Mutating an antibody against an archaeal HxlR family regulator

The surface this antibody covered was mostly helical. It took in two helices from the first half of the target, the loop joining them and part of a helix near the C-terminus, and it was rich in charged side chains, especially glutamate. The target was a DNA-binding HxlR family transcriptional regulator from Methanococcus maripaludis, possibly just one domain of it.

Target sequence: MSILKLLSKAYATDVLNLLNERGEMYFGEILNELDIHKSNLSKLLAEIEENGLVSLKEVSENKRMPKKYYKLTKKGLEILNKCNEIEKIQSENE

Starting antibody Fv: VH: EVQLQQSGAELVKPGSSVKISCKTSGDPFIRHPKNWVKQSHGKSLEWIGNILTSLGKARYNQKFKGKATLTVDKSSSTAYIQLNSLTSEDSAVYYCARQSPVDIGGRYDFLDYWGQGTTLTVSS VL: DIVMTQSPASLSASVGDTVTITCRASEFIDKRLTWYQQKQGGSPQLLVYAASRLADAVPSRFSGSGSGTQFSLKINRLQPEDFGTYYCQHLTLKTSAFGGGTKLEIK

Folding the sequences together gives this model.
């Protein structure tokens, strides 16, 4: 799948921008900030991670369910910066 | 290098509205939530709310719901607060501030850069 | 809503003194507490974050401590430039509250 096709999916750039603004986030925190169904967020994050835009860290705090933490990679940040530059050019008249 | 430049002082009549701007330079605008803080003369700081600049999603202190509206314009790197139905109790200095997280074995937030403040005077 | 209770409200001290300002949260906030200094006529400036970490360029005579609900800011060997108002703050992505402030005045 083209990286551009992935980035055009609903919520894809919203997730990347959120992680850029907040840094590392637990899955539940991302879910709380976005109006997206849990299963759709899980699939989206898996695709974004598979393409190397974010890294996943699992942390078992109390030996209950492990928490999944997501963070932008260097590649993810570089790609997001290019996306933001494109949007800025589109919105400028000069 | 990071600067938050606020719009100038406002003198307005009761019942009117005002919109205060906060322009950011020296950093990526959409990387940092923007906070708004009220300080009445001789009194403490009050948190009004913050806004996620990437999503335009605001959070409010319950005291200021209905009084304040937070917005952003990404293209101009500017955050705004609009204050409605002004009374003399709204007279204060209003600050914008940049929110930054740090990860040091947990996530911690702080306001590392502040605007110069905007004085609002509502005269009866 | 979290309430931050700061004490004392004002404090007179001499250059060279050691002072302690306290801040209490109405519920557990771990180490999510910051301290700010506001000099007369100026904006607040970050002093301490994560309860005990000094911001850049802050002199080592400042120290923060505490966790949970009880926090302190200590200033050793007060200098003339340390006089002003100090605020504690709890801040997360969604919520915040400031303490009432402590005005530190020269004796």
């Amino acid at each position: 799948m083209s990286i551009l096709k992935l980035l055009s999916k609903a919520y894809a750039t919203d997730v990347l921008n959120l992680l850029n603004e907040r840094g590392e986030m637990y899955f539940g925190e991302i879910l709380n900030e976005l109006d997206i169904h849990k299963s759709n967020l899980s699939k989206l994050l898996a695709e974004i991670e598979e393409n190397g835009l974010v890294s996943l860290k699992e942390v078992s705090e109390n030996k209950r369910m492990p928490k999944k933490y997501y963070k932008l990679t260097k590649k993810g940040l570089e790609i997001l910066n290019k996306c933001n530059e494109i949007e800025k050019i589109q919105s400028e008249n000069e | 290098e990071v600067q938050l430049q606020q719009s100038g002082a406002e003198l307005v009549k009761p019942g009117s509205s005002v919109k205060i701007s906060c322009k950011t330079s020296g950093d990526p605008f959409i990387r940092h939530p923007k906070n708004w803080v009220k300080q009445s003369h001789g009194k403490s700081l009050e948190w009004i709310g913050n806004i996620l600049t990437s999503l335009g999603k605001a959070r409010y202190n319950q005291k200021f719901k209905g009084k304040a509206t937070l917005t952003v314009d990404k293209s101009s790197s500017t955050a705004y607060i609009q204050l409605n139905s002004l009374t003399s109790e709204d007279s204060a200095v209003y600050y914008c501030a940049r929110q930054s997280p740090v990860d040091i074995g947990g996530r911690y937030d702080f306001l590392d850069y502040w605007g110069q403040g905007t004085t609002l005077t509502v005269s009866s | 809503d979290i309430v931050m209770t700061q004490s004392p409200a004002s404090l007179s001290a001499s250059v060279g003194d050691t002072v302690t300002i306290t801040c209490r949260a109405s519920e557990f906030i771990d180490k999510r507490l910051t301290w700010y200094q506001q000099k007369q006529g100026g904006s607040p400036q970050l002093l301490v974050y994560a309860a005990s970490r000094l911001a850049d360029a802050v002199p080592s005579r400042f120290s923060g401590s505490g966790s949970g609900t009880q926090f302190s800011l200590k200033i050793n060997r007060l200098q003339p430039e340390d006089f002003g108002t100090y605020y504690c703050q709890h801040l997360t992505l969604k919520t915040s509250a400031f303490g009432g402030g402590t005005k530190l005045e020269i004796k």

All structures and binding changes described here were computed, and none was measured. The prefixes H: and L: mark the antibody's heavy and light chains, numbered sequentially along each, and residues without a prefix belong to the target. Each variant was compared with the parent sequence, meaning the best design up to that point. The starting antibody had no reliable placement on the target.

The first variant combined H:I30T, H:L52N, H:P101Y and H:R107Y, and the predicted verdict was destabilizing for binding. It made two hydrophobic residues in CDR-H1 and CDR-H2 polar and put two tyrosines into CDR-H3. Neither it nor the parent settled convincingly on the target, so no contact explained the loss and no single mutation could be blamed.

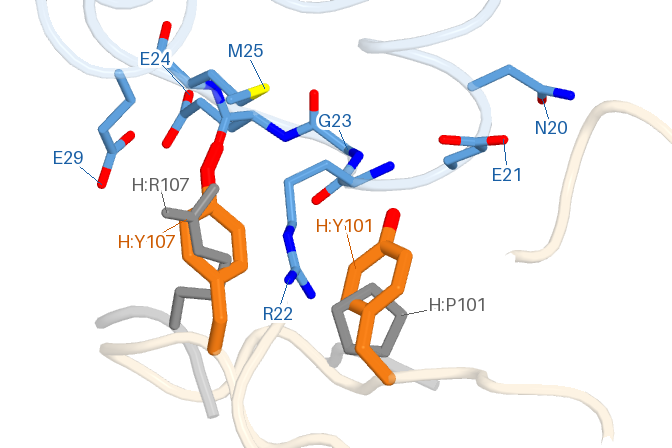
H:R107Y and H:P101Y with target residues N20 to M25 and E29, showing old side chains in gray, new ones in orange and the target in blue. The close-ups each come from a single predicted structure, whose polar contacts are dashed; a bond that most other predictions lack is treated as absent in the text.

Per the model, H:D103H probably lowered affinity for the target. It replaced a negative charge in CDR-H3 with a larger, mostly neutral ring. With the binding mode still uncertain, the reason was unclear.

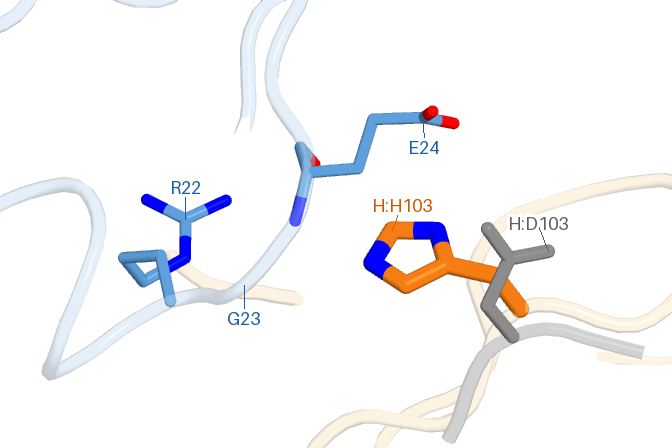
H:D103H with target residues R22, G23 and E24.

Once H:K57V was introduced, the predicted interaction weakened. A long, positive side chain in CDR-H2 became short and hydrophobic. Losing a lysine could plausibly hurt against an acidic surface, though there were no dependable contacts to confirm it.

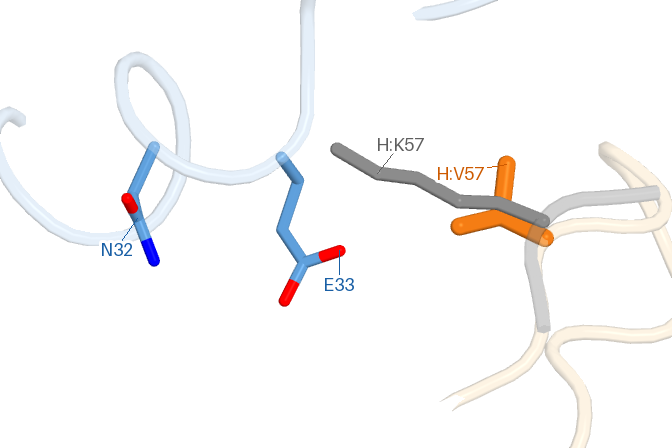
H:K57V with target residues N32 and E33.

H:S54K seemed to diminish modelled affinity. This mutation added a positive charge to CDR-H2, so simply opposing the target's acidic character was apparently not enough. Lysine may have been too bulky for a serine's place, but the structures were too uncertain to say.

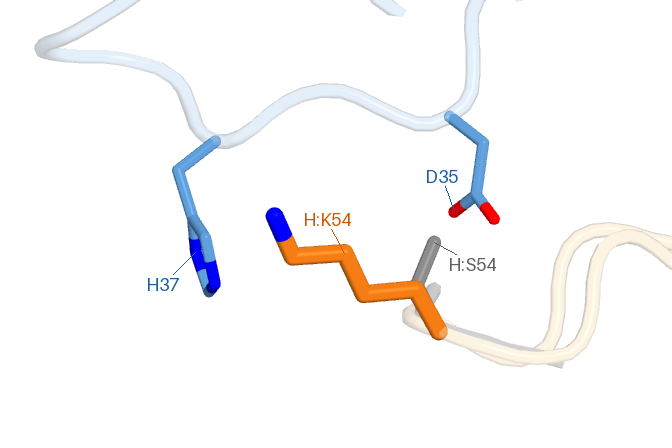
H:S54K with target residues D35 and H37, the old binder superimposed on the new pose.

The H:R31K variant's predicted affinity was roughly maintained. The swap preserved a long, positive side chain in CDR-H1 and left the antibody's placement unresolved. The parent sequence kept its arginine.

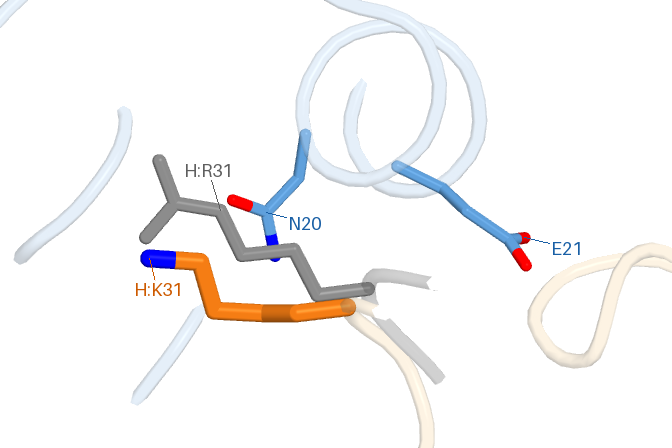
H:R31K with target residues N20 and E21.

For H:D103Y, the computed verdict was destabilizing for binding. Again there were no trustworthy contacts to compare. Histidine and tyrosine had now both fared worse than aspartate here, suggesting that this CDR-H3 position preferred a small side chain, a negative one, or both.

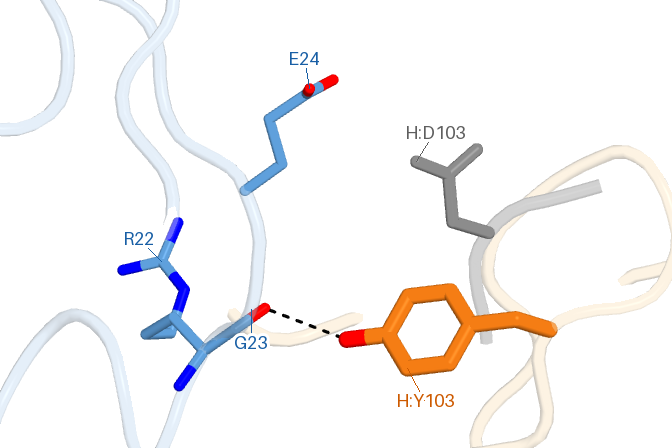
H:D103Y with target residues R22, G23 and E24.

According to the model, L:K94Y probably did little to alter affinity. Exchanging a charge for an aromatic ring in CDR-L3 was a substantial chemical change, yet the binding mode stayed undefined. The mutation was not carried forward.

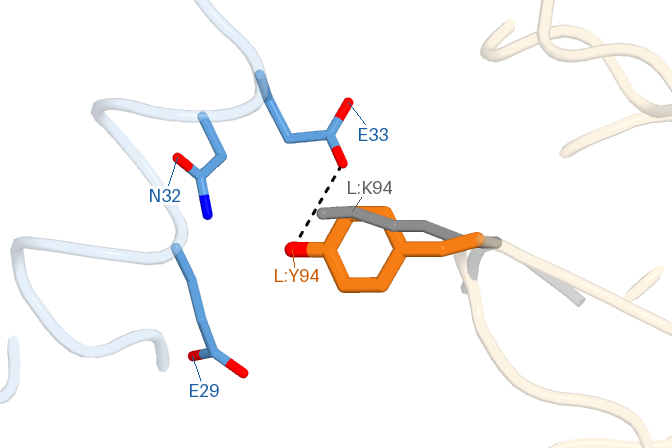
L:K94Y with target residues E29, N32 and E33.

With H:L55F in place, the modelled interaction weakened. This CDR-H2 position stayed hydrophobic but gained a larger, flatter side chain. Shape may have mattered, although neither version could be placed well enough to show a clash.

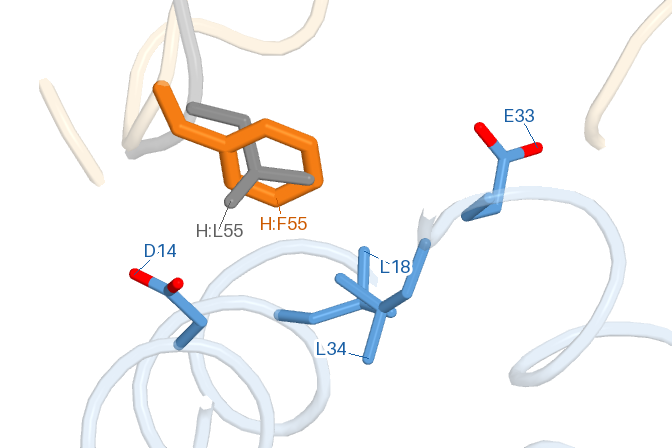
H:L55F with target residues D14, L18, E33 and L34.

H:L52Y appeared to reduce predicted affinity. Here another CDR-H2 leucine gave way to an aromatic ring, this time with a polar tip. The extra bulk was a possible cause, but no reliable contacts were available to test that idea.

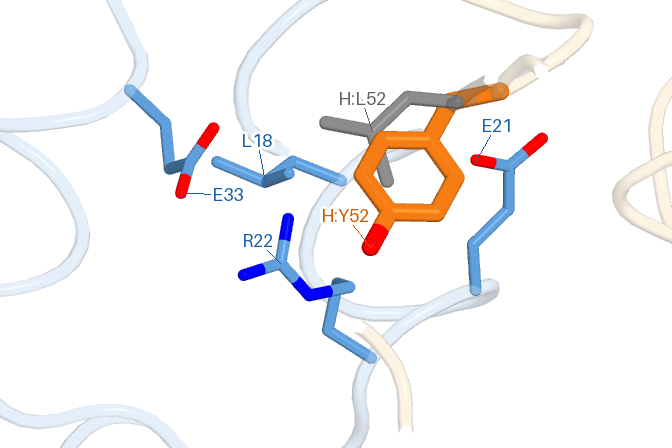
H:L52Y with target residues L18, E21, R22 and E33.

The H:L55N variant's computed affinity decreased. Asparagine is close to leucine in size but polar, and the antibody still lacked a convincing placement. Together with the phenylalanine result, this suggested that H:L55 was useful for both its hydrophobicity and its shape.

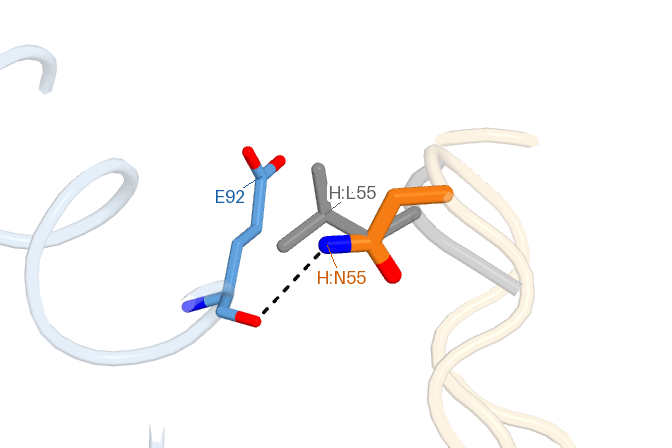
H:L55N with target residue E92, the old binder superimposed on the new pose.

The next mutation was H:Q99M, and the prediction was strongly stabilizing for binding. For the first time the antibody took up a credible position on the target. The methionine, at the base of CDR-H3, only grazed R22, which hardly accounted for so large a gain. Replacing a polar amide with a flexible hydrophobic side chain may instead have helped organize the loop. This variant became the parent sequence.

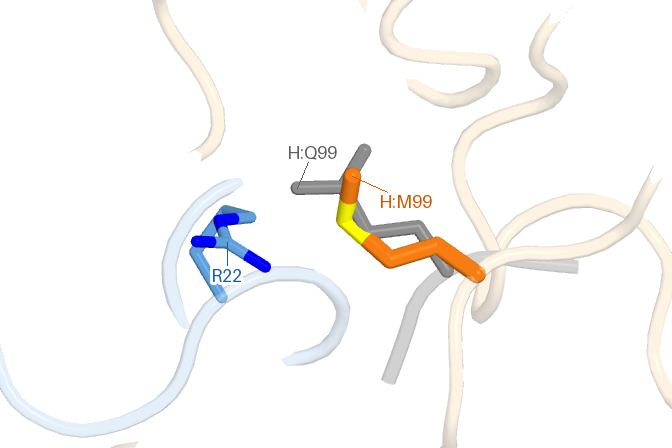
H:Q99M with target residue R22.

By the model's estimate, H:R59Y left affinity about where it was. The CDR-H2 arginine had formed a salt bridge with E33, and the tyrosine made a hydrogen bond to the same glutamate. Meanwhile L:K94 gained its own salt bridge with E33, and H:S54 packed against E21. These new contacts may have offset the lost charge pair. The parent sequence retained H:R59.

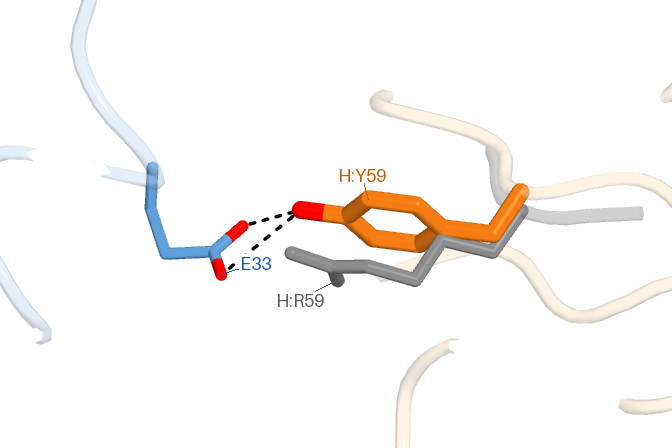
H:R59Y with target residue E33.

Once H:I30M was introduced, the predicted interaction strengthened. In CDR-H1, the isoleucine had only brushed N17, E21 and N84, whereas the methionine packed against N17. A longer, unbranched side chain could plausibly reach the helix and lie along it more easily. H:S54 also packed against E21, although that contact had appeared with H:R59Y without any net benefit. H:I30M joined H:Q99M in the parent sequence.

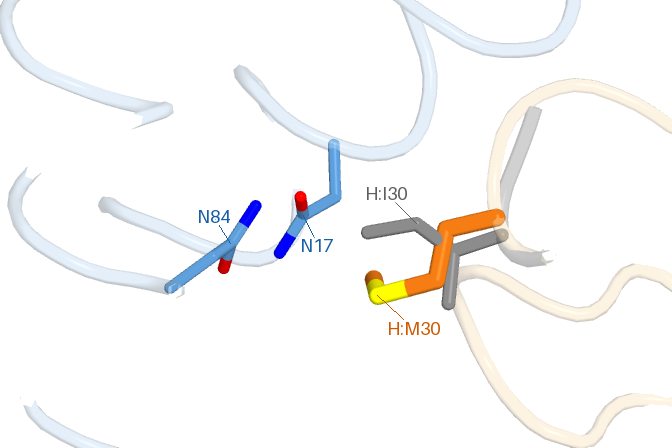
H:I30M with target residues N17 and N84.

Together, H:P33T, H:P101T, L:R32A and L:K94F seemed to enhance modelled affinity. In CDR-H1, H:P33 had simply packed on E21, while H:T33 hydrogen-bonded to it through both backbone and side chain. That made chemical sense, because threonine offers a backbone NH and a hydroxyl, and proline has neither. In CDR-H3, H:P101 had made no lasting contact, and H:T101 formed a hydrogen bond with R22.

The light-chain mutations did less at the interface. Neither L:R32 nor L:A32 in CDR-L1 held a contact with the target, and L:F94 just skimmed N32 and E33, where the lysine had made no stable contact. Elsewhere, H:M30 added packing on N84, H:D103 came near the like-charged E24, and packing was lost between H:S54 and E21 and between H:V102 and R22. The new hydrogen bonds were a plausible source of the gain, but no variant isolated them. All four mutations entered the parent sequence.

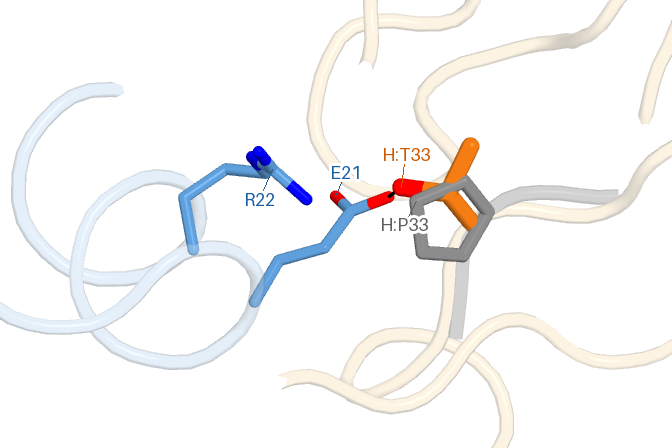
H:P33T with target residues E21 and R22.

With H:L52M, H:T101A, H:D109E and L:L93T combined, predicted affinity decreased sharply. All four positions had been in contact with R22. H:A101, lacking a hydroxyl, lost the hydrogen bond to it. H:D109 in CDR-H3 had formed a salt bridge with it, but the longer H:E109 made no lasting contact despite carrying the same charge. H:M52 kept the leucine's packing on E21 and R22 and also reached E33, while L:T93 in CDR-L3 still packed on R22.

The surrounding contacts shifted too. H:R107 traded its hydrogen bond to the E24 backbone for bonds to the backbones of E21 and R22. Like-charge pairings of H:R107 with R22 and H:D103 with E24 disappeared, while one between H:R59 and R22 appeared. Stripping two polar partners from R22 was a likely reason for the drop, though the four mutations could not be separated. None was kept.

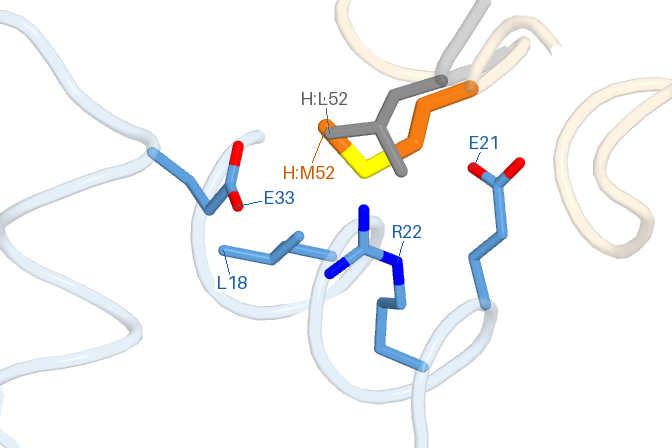
H:L52M with target residues L18, E21, R22 and E33.

The best design overall therefore carried H:I30M, H:P33T, H:Q99M, H:P101T, L:R32A and L:K94F. It was predicted to bind far better than the starting antibody, with moderate confidence in the modelled interface.

Final antibody Fv: VH: EVQLQQSGAELVKPGSSVKISCKTSGDPFMRHTKNWVKQSHGKSLEWIGNILTSLGKARYNQKFKGKATLTVDKSSSTAYIQLNSLTSEDSAVYYCARMSTVDIGGRYDFLDYWGQGTTLTVSS VL: DIVMTQSPASLSASVGDTVTITCRASEFIDKALTWYQQKQGGSPQLLVYAASRLADAVPSRFSGSGSGTQFSLKINRLQPEDFGTYYCQHLTLFTSAFGGGTKLEIK

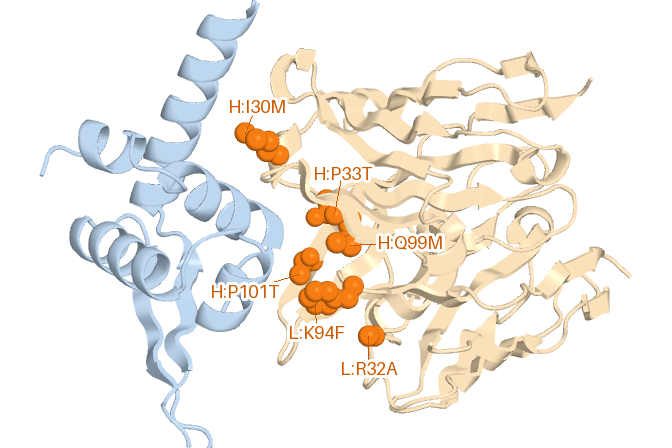
The final complex, with the target in pale blue, the antibody in pale orange and side chains that differ from the start as orange spheres.

For this target, the predictions favored an interface built around E21, R22 and E33, supplied mostly by the heavy chain. E21 was suited by small hydroxyl-bearing residues, taking hydrogen bonds from H:T33, H:T53 and H:S54. R22 paired with a short acid at H:D109 and a hydroxyl at H:T101, while H:L52 and L:L93 packed against it. The acidic residues further along were met by long, positive side chains: H:K57 and H:R59 formed salt bridges with E33, and H:R107 formed one with E29. Tyrosine was a tolerated substitute for H:R59.

The predictions also favored flexible or branched hydrophobic side chains at a few places. These were H:M30 against N17 and N84, H:L55 against D14, L18, E33 and L34, and H:M99, whose large benefit was probably indirect. They argued against aromatic rings in place of H:L52, H:L55 or H:D103, asparagine at H:L55, lysine at H:S54 and valine at H:K57, though those tests all came before the antibody had a reliable placement. Above all, they cautioned against changing several of R22's partners at once, even with substitutions that looked conservative.